The target, an HTH domain-containing protein from Bacteroides fragilis, has this sequence: MKTLDRIRKIVQLHKLIQTERTGSSKKLSFSLNLSQRTVQLYLDELRDMGAEVLYDQIRCTYYYKNRFDIEFHLSIVVEEKNK

The starting binder, a nanobody, has this one: QVQLVESGGGLVQAGGSLTLSCVASGRDASRYSMGWFRQAPGKEREFVAAITRVFRLTNYADSVKGRFTISRDDAKNTVYLQMNSLKPEETAVYYCAAARRFGLSLSEEDIDYWGQGTQVTVSS

Predicted structure:
Amino acid sequence: MKTLDRIRKIVQLHKLIQTERTGSSKKLSFSLNLSQRTVQLYLDELRDMGAEVLYDQIRCTYYYKNRFDIEFHLSIVVEEKNK
Amino acid sequence: QVQLVESGGGLVQAGGSLTLSCVASGRDASRYSMGWFRQAPGKEREFVAAITRVFRLTNYADSVKGRFTISRDDAKNTVYLQMNSLKPEETAVYYCAAARRFGLSLSEEDIDYWGQGTQVTVSS
């Protein structure tokens, strides 16, 4: 998986959880074009980073119980070569 | 369990480059975050770099940012540390490390497995 495609899927997953619109892990797997196993690994990594990711069976969505946000920062540095 | 085998260490002149490799083997090795620590003579072991399991997020010690690059190849269960513009003070034994919860916190206490270490010597 290319780096940009991976970042896109992470952002998409995070946004879906934040807005509580993920569906089940099966639906999320289709939305992200990932296996259900890989979706669970993504959720586990979010949890390892401090997210309290829970599943609401009545609403059929994952959600964050705690305040959790992901910020991606891109910077471009242009320097003249010395030497 | 997971076994870690480092390679690529050696002697290099200041300003030179070196690539370290760490091959992980064992059950579910791909589910671990991977990283590098180093221990210089007479000093405590310190964090160098880490890369997470599937997000591939990276973190670096401030002293190596911009010069070192960590990457991983899941097909080979291998993590790499590309070290450029090496300085004599970077002479150390470099250890590969693996952890289930190797997030942005970089504590030795969270490491589940260590490699045996590989010596890097940077001459002036």

The site is mostly helical. The target offers a hydrophobic surface of Ile10, Leu41, Tyr42, Leu46 and Met49, alongside acidic Asp44, Glu45 and Asp48 and basic Arg6 and Arg47, with Gly50 and Ile70 in loops.

All structures and binding outcomes here are computed predictions, not measurements. Residues are numbered sequentially along each chain, without an antibody scheme. Each variant is built on and compared with the reference, the best design so far. At first that is the starting nanobody, which cannot be placed reliably on the target.

## Three swaps in CDR2

What happens when V54T, R56S and L57N put small polar side chains into the binder's CDR2 loop? Together they are expected to reduce affinity, and the reference stays. Neither design has a dependable pose, so contacts cannot explain the loss, and no single swap can be blamed.

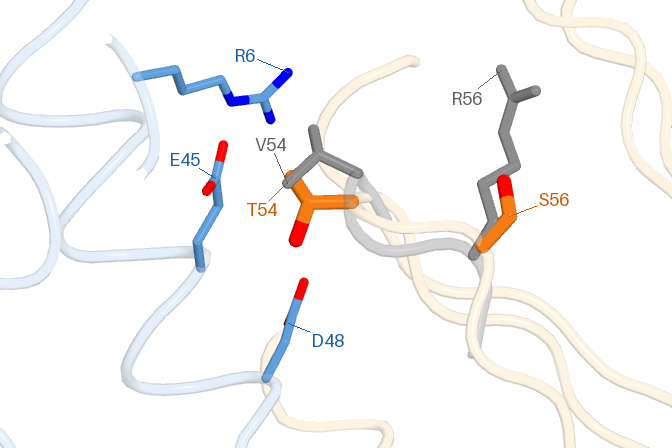
V54T and R56S with target Arg6, Glu45 and Asp48, the old binder overlaid on the new pose, with old side chains gray, new ones orange and target residues blue. In every panel, a dashed line is a polar contact in that particular model; the text follows the consensus of the predictions, so the two can differ.

## Tyrosine at 52

What does T52Y do, giving CDR2 an aromatic ring in place of threonine? It is expected to reduce affinity and is set aside. The binder's placement is uncertain with either residue, leaving the reason unknown.

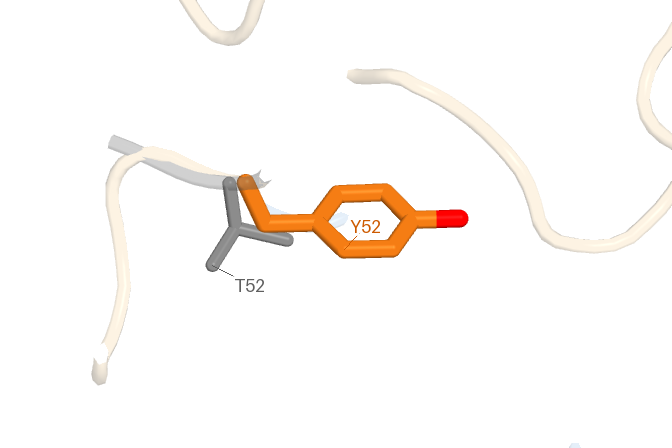
T52Y, with the old binder overlaid on the new pose and no target residue near enough to draw.

## Histidine at 53

How does the binder respond to R53H, which trades a long, positive side chain for a mostly neutral ring? Reduced affinity is expected, so Arg53 stays. There is again no reliable interface from which to read a cause.

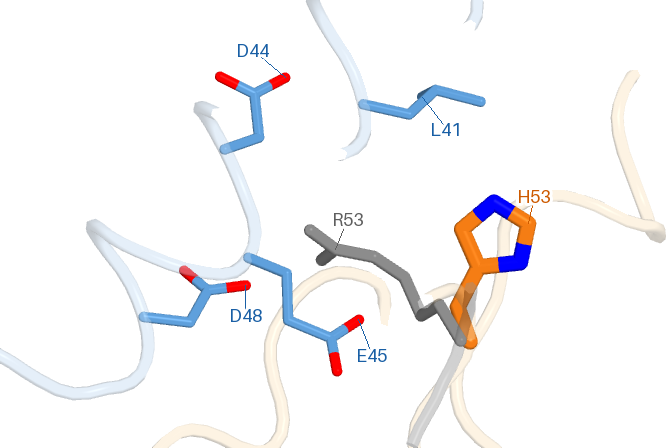
R53H with target Leu41, Asp44, Glu45 and Asp48.

## Serine at 56

What does R56S do on its own? This swap is also expected to reduce affinity, and it is dropped. It may have contributed to the triple variant's loss, but the poses are too uncertain to say what the binder's Arg56 provides.

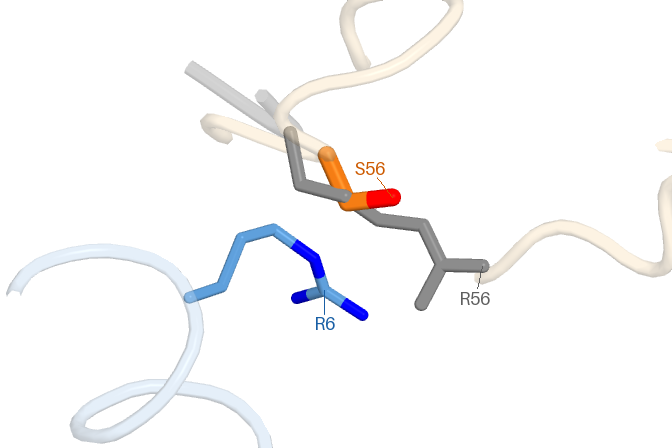
R56S with target Arg6.

## Tyrosine at 55

What comes of adding a hydroxyl to the binder's Phe55 with F55Y? The expected effect is reduced affinity, and the starting design remains the reference. Neither ring can be placed with confidence, so the cause stays open.

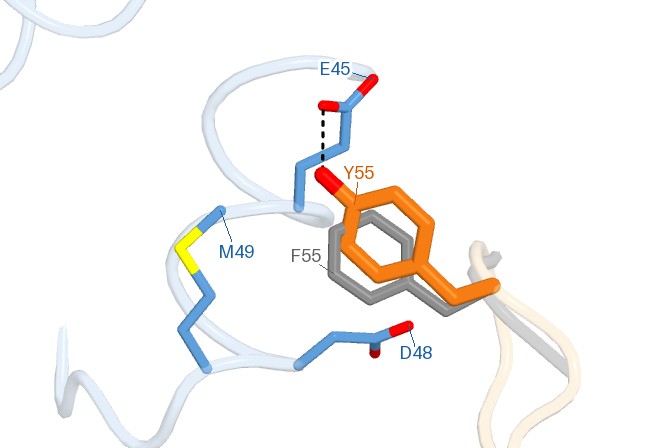
F55Y with target Glu45, Asp48 and Met49, the old binder overlaid on the new pose.

## Methionine at 55

And if F55M replaces the same ring with a flexible chain? This swap is expected to enhance affinity, and the variant becomes the reference.

The binder now has a credible pose. Its Met55 nestles among target Ile10, Tyr42, Glu45 and Leu46 and makes backbone hydrogen bonds with target Arg6 and Glu45. A slender hydrophobic side chain probably adapts to this patch better than the rigid ring of phenylalanine or tyrosine.

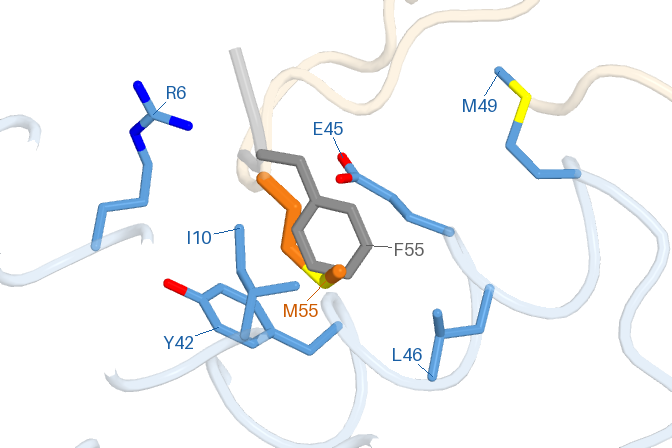
F55M with target Arg6, Ile10, Tyr42, Glu45, Leu46 and Met49.

## Glycine at 54

What follows when V54G removes the neighboring side chain? Affinity is expected to be greatly reduced, so valine stays.

In the reference, the binder's Val54 rests against target Tyr42 and Glu45 and makes a backbone hydrogen bond to Glu45. With glycine, the pose becomes unreliable. Losing the packing and loosening the loop are both plausible causes.

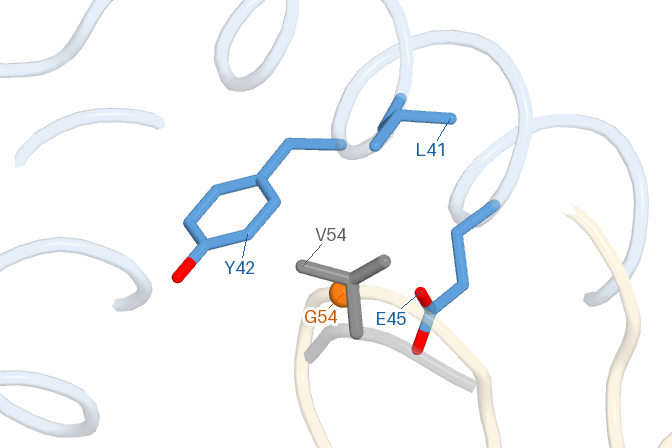
V54G with target Leu41, Tyr42 and Glu45.

## Tyrosine at 52 with Met55

How does T52Y fare on the present reference? Here it is expected to enhance affinity, and it is carried forward.

The binder's Thr52 touches target Glu45 and Met49 and hydrogen-bonds to Glu45. Tyr52 gives up that bond but lies against both residues, and its broad ring may cover them more fully. The same swap is unfavorable in the starting design, so its value depends on Met55, perhaps because methionine first seats the loop.

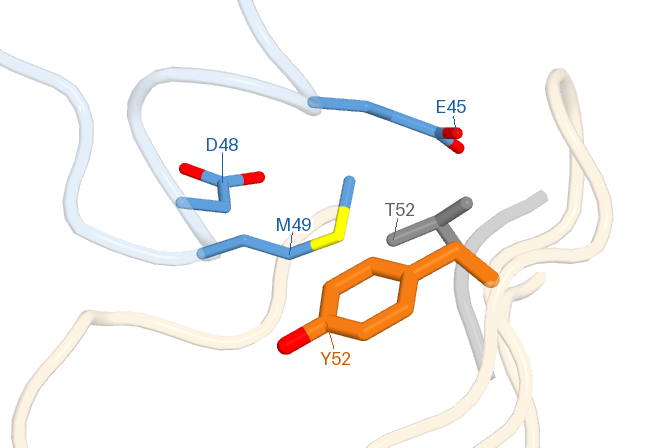
T52Y with target Glu45, Asp48 and Met49.

## Leucine at 54

What about V54L, which adds a carbon while staying hydrophobic? It is expected to reduce affinity sharply, and the reference is unchanged.

The binder's Val54 now fits against target Leu41, Tyr42 and Glu45, whereas the leucine variant cannot be placed reliably. Since glycine also fares badly, this position seems to need valine's particular size and its branching close to the backbone.

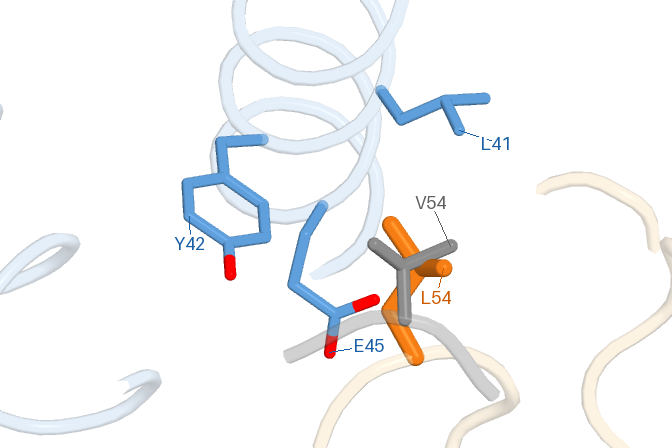
V54L with target Leu41, Tyr42 and Glu45.

## Histidine at 53 with Tyr52 and Met55

How does R53H fare in the altered loop? Once more it is expected to reduce affinity, and arginine is retained.

Both Arg53 and His53 in the binder make a backbone hydrogen bond to target Glu45, so the contacts do not explain the difference. Arginine's positive charge may help at a distance on this acidic face.

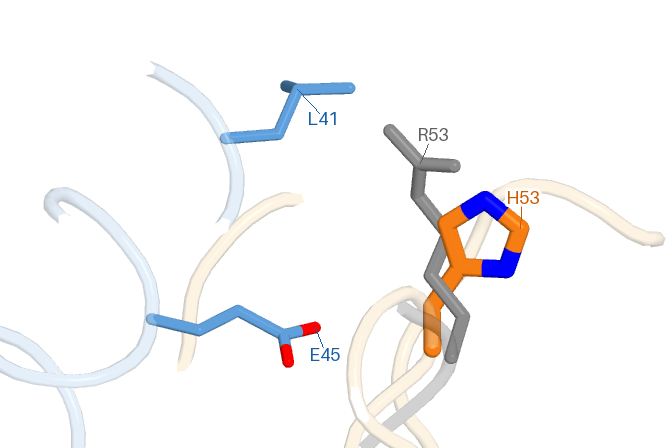
R53H with target Leu41 and Glu45.

## Leucine at 101

Turning to CDR3, what does R101L do? A large reduction in affinity is expected, and the variant is discarded.

The binder's Arg101 lies against target Asp48 and forms a salt bridge with it. Leucine cannot pair with that charge, and the variant has no dependable pose. The bridge therefore appears important in this version of the loop.

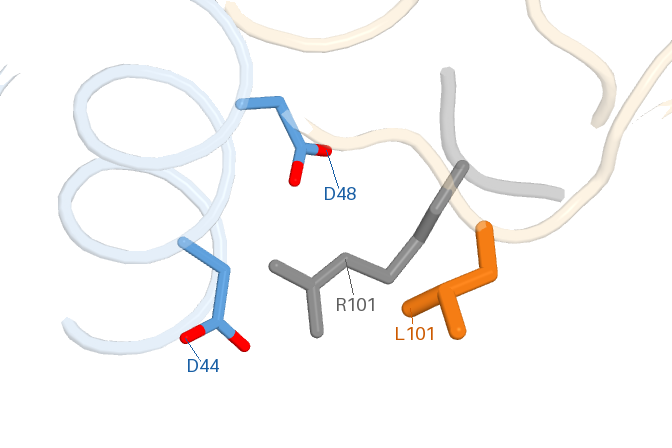
R101L with target Asp44 and Asp48, the variant overlaid on the earlier design's pose.

## Three swaps in CDR3

What if R101L comes together with L104R and S105Q? The combination is expected to enhance affinity, and all three swaps enter the reference.

The binder's Leu101 gives up the bridge to target Asp48 but lies along Asp44, Glu45 and Asp48. Where Leu104 touches target Gly50, Arg104 instead forms a salt bridge with target Glu52. Neither serine nor glutamine at 105 has a lasting contact. Elsewhere, the binder's Phe102 and Gly103 gain backbone hydrogen bonds to target Asp48, and its Arg31 no longer sits near the like charge of target Arg37.

Since R101L alone is harmful, one or both companions must change its setting, possibly by repositioning the loop. Their separate shares are unknown.

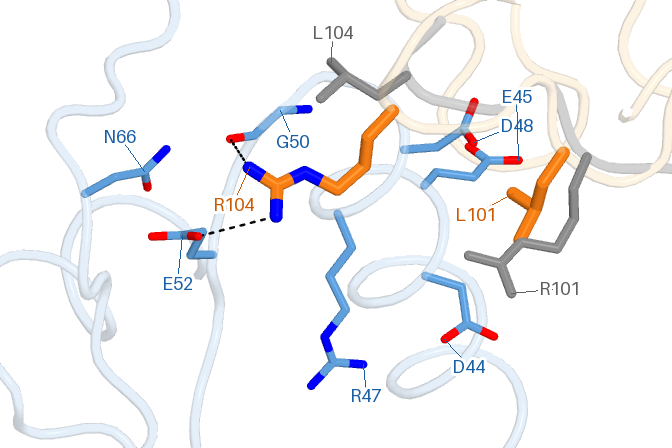
L104R and R101L with target residues including Asp44, Glu45, Asp48, Gly50 and Glu52.

## Swaps in both loops

What is the joint effect of R53L, V54R and R104W? They are expected to reduce affinity greatly, and none is kept.

In the reference, the binder's Arg53 and Val54 make backbone hydrogen bonds to target Glu45, and its Arg104 pairs with target Glu52. The variant has no trustworthy pose. A long, charged arginine seems ill suited to valine's place by target Leu41 and Tyr42, and tryptophan cannot form a salt bridge, but the three effects cannot be separated.

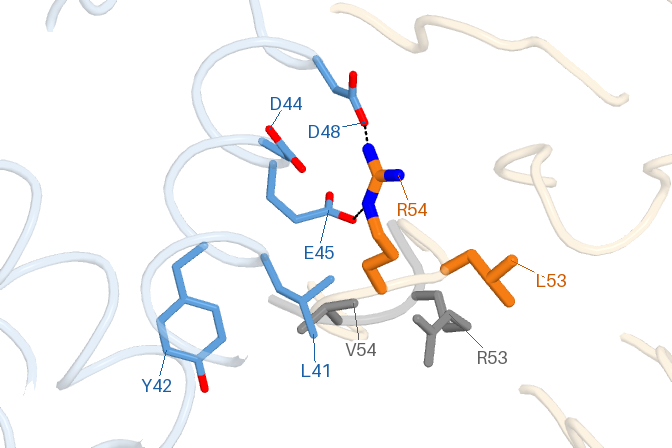
V54R and R53L with target Leu41, Tyr42, Asp44, Glu45 and Asp48.

## Histidine at 102

How does a smaller, more polar ring behave in F102H? Enhanced affinity is expected, making this variant the reference.

The binder's residue 102 keeps its backbone hydrogen bond to target Asp48, and the changes lie around it. Binder Arg104 gains a backbone hydrogen bond to Asp48, and Gln105 pairs its backbone with that of target Arg47. Binder Leu101 exchanges contact with target Asp48 for Leu41, while Leu57 leaves target Ile10. The benefit may thus be indirect, through a better-seated CDR3.

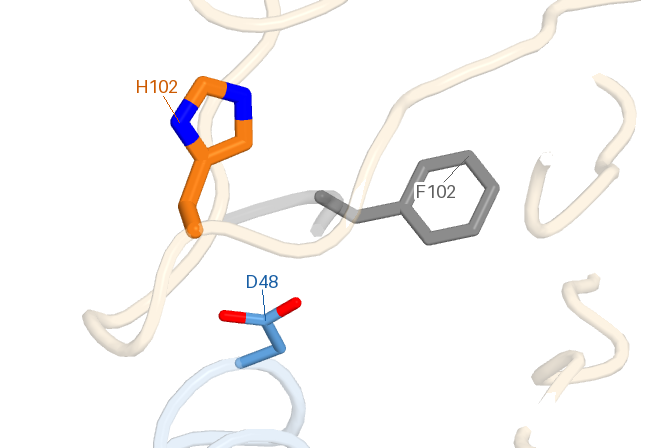
F102H with target Asp48, the old binder overlaid on the new pose.

## Tryptophan at 33

In CDR1, what does S33W bring? It is expected to reduce affinity by a wide margin, so serine stays.

The binder's Ser33 only grazes target Glu45, and Trp33 does no more than brush Asp48, yet the pose shifts. Binder Ser30 gains a hydrogen bond to target Arg37, and binder Arg31 meets target Leu41 and forms a salt bridge with Asp44. Meanwhile, binder Val54 loses target Leu41, and Met55 loses target Tyr42 and its backbone bond to Arg6. The bulky ring probably displaces CDR2, at a cost the new contacts do not repay.

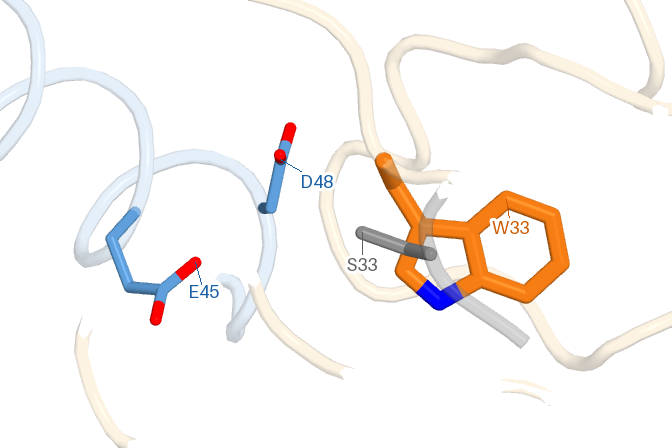
S33W with target Glu45 and Asp48.

## One swap in each loop

What happens with S33T, R53K and L106F, each of which keeps its broad chemical character? The expectation is greatly reduced affinity, and the reference holds.

The binder's Ser33 and Arg53 sit by target Glu45, while its Leu106 lies against target Asp48 with a hydrogen bond between their backbones. After the swaps, the placement is uncertain. Shape may matter at one or more of these positions, though this variant cannot show which.

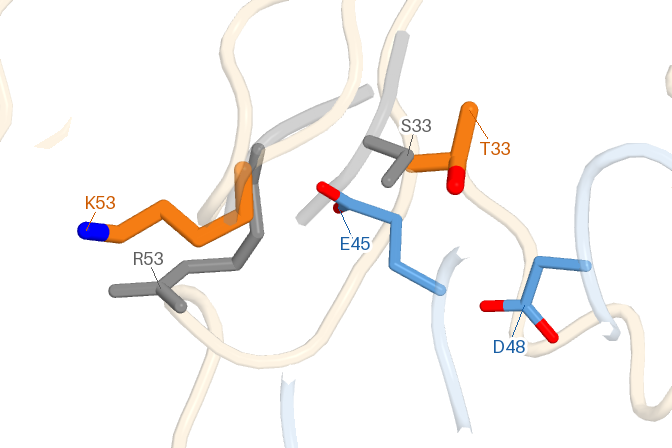
R53K and S33T with target Glu45 and Asp48.

## Asparagine at 52

What does Y52N do, exchanging the ring for a short amide? It is expected to reduce affinity steeply, and tyrosine is kept.

The binder's Tyr52 covers target Glu45 and Met49, while the asparagine variant has no reliable pose. With Met55 present, both threonine and asparagine trail tyrosine, suggesting that broad packing matters more here than a small polar group.

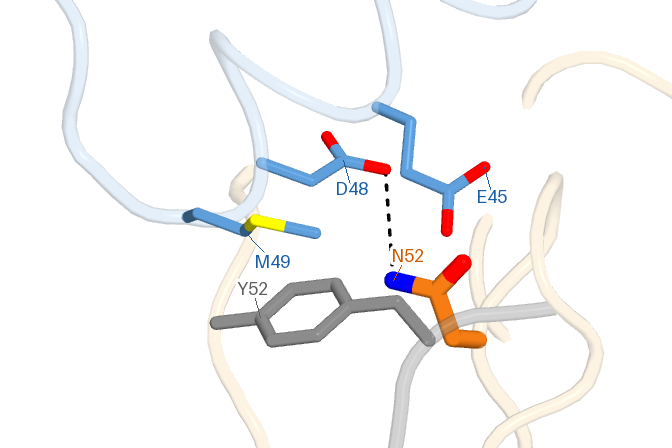
Y52N with target Glu45, Asp48 and Met49.

## The resulting design

The best design is the F102H variant, which also carries T52Y, F55M, R101L, L104R and S105Q. It is expected to have greatly enhanced affinity over the start, though its modelled interface is only moderately confident.

Its sequence is: QVQLVESGGGLVQAGGSLTLSCVASGRDASRYSMGWFRQAPGKEREFVAAIYRVMRLTNYADSVKGRFTISRDDAKNTVYLQMNSLKPEETAVYYCAAARLHGRQLSEEDIDYWGQGTQVTVSS

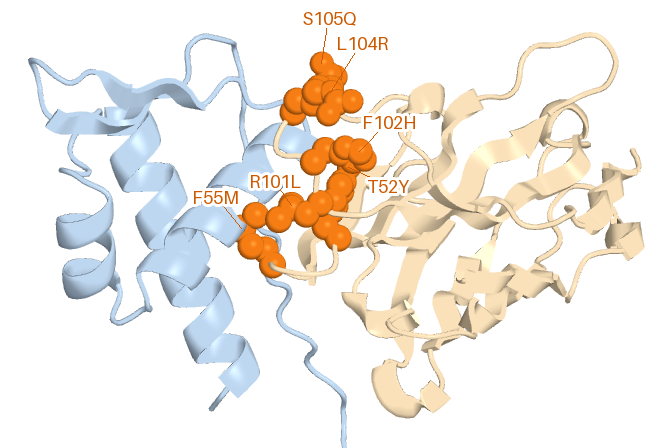
The final complex, with the target pale blue, the binder pale orange and side chains that differ from the start as orange spheres.

## What this target wants from a binder

The predictions favor a CDR2 fitted to the hydrophobic surface around target Glu45. That means flexible methionine at binder position 55, compact valine at 54 and, once Met55 is present, aromatic tyrosine at 52. Binder residues 53 to 55 make backbone hydrogen bonds to Glu45, with arginine preferred over histidine at 53, and Leu57 adds packing against target Met49 and Ile70.

In CDR3, they favor a loop whose backbone gathers around target Asp48, bonding to it through His102, Gly103, Arg104 and Leu106, and to target Arg47 through Gln105. Binder Leu101 lies along target Leu41, Asp44 and Glu45, but it is favored with the swaps at 104 and 105 and not alone.

The predictions argue against shrinking or enlarging the binder's Val54, against phenylalanine or tyrosine at 55, against small polar residues at 52 once Met55 is in place, and against tryptophan's bulk at 33. They also favor judging each swap in its setting, since one that is harmful alone can belong to a better combination.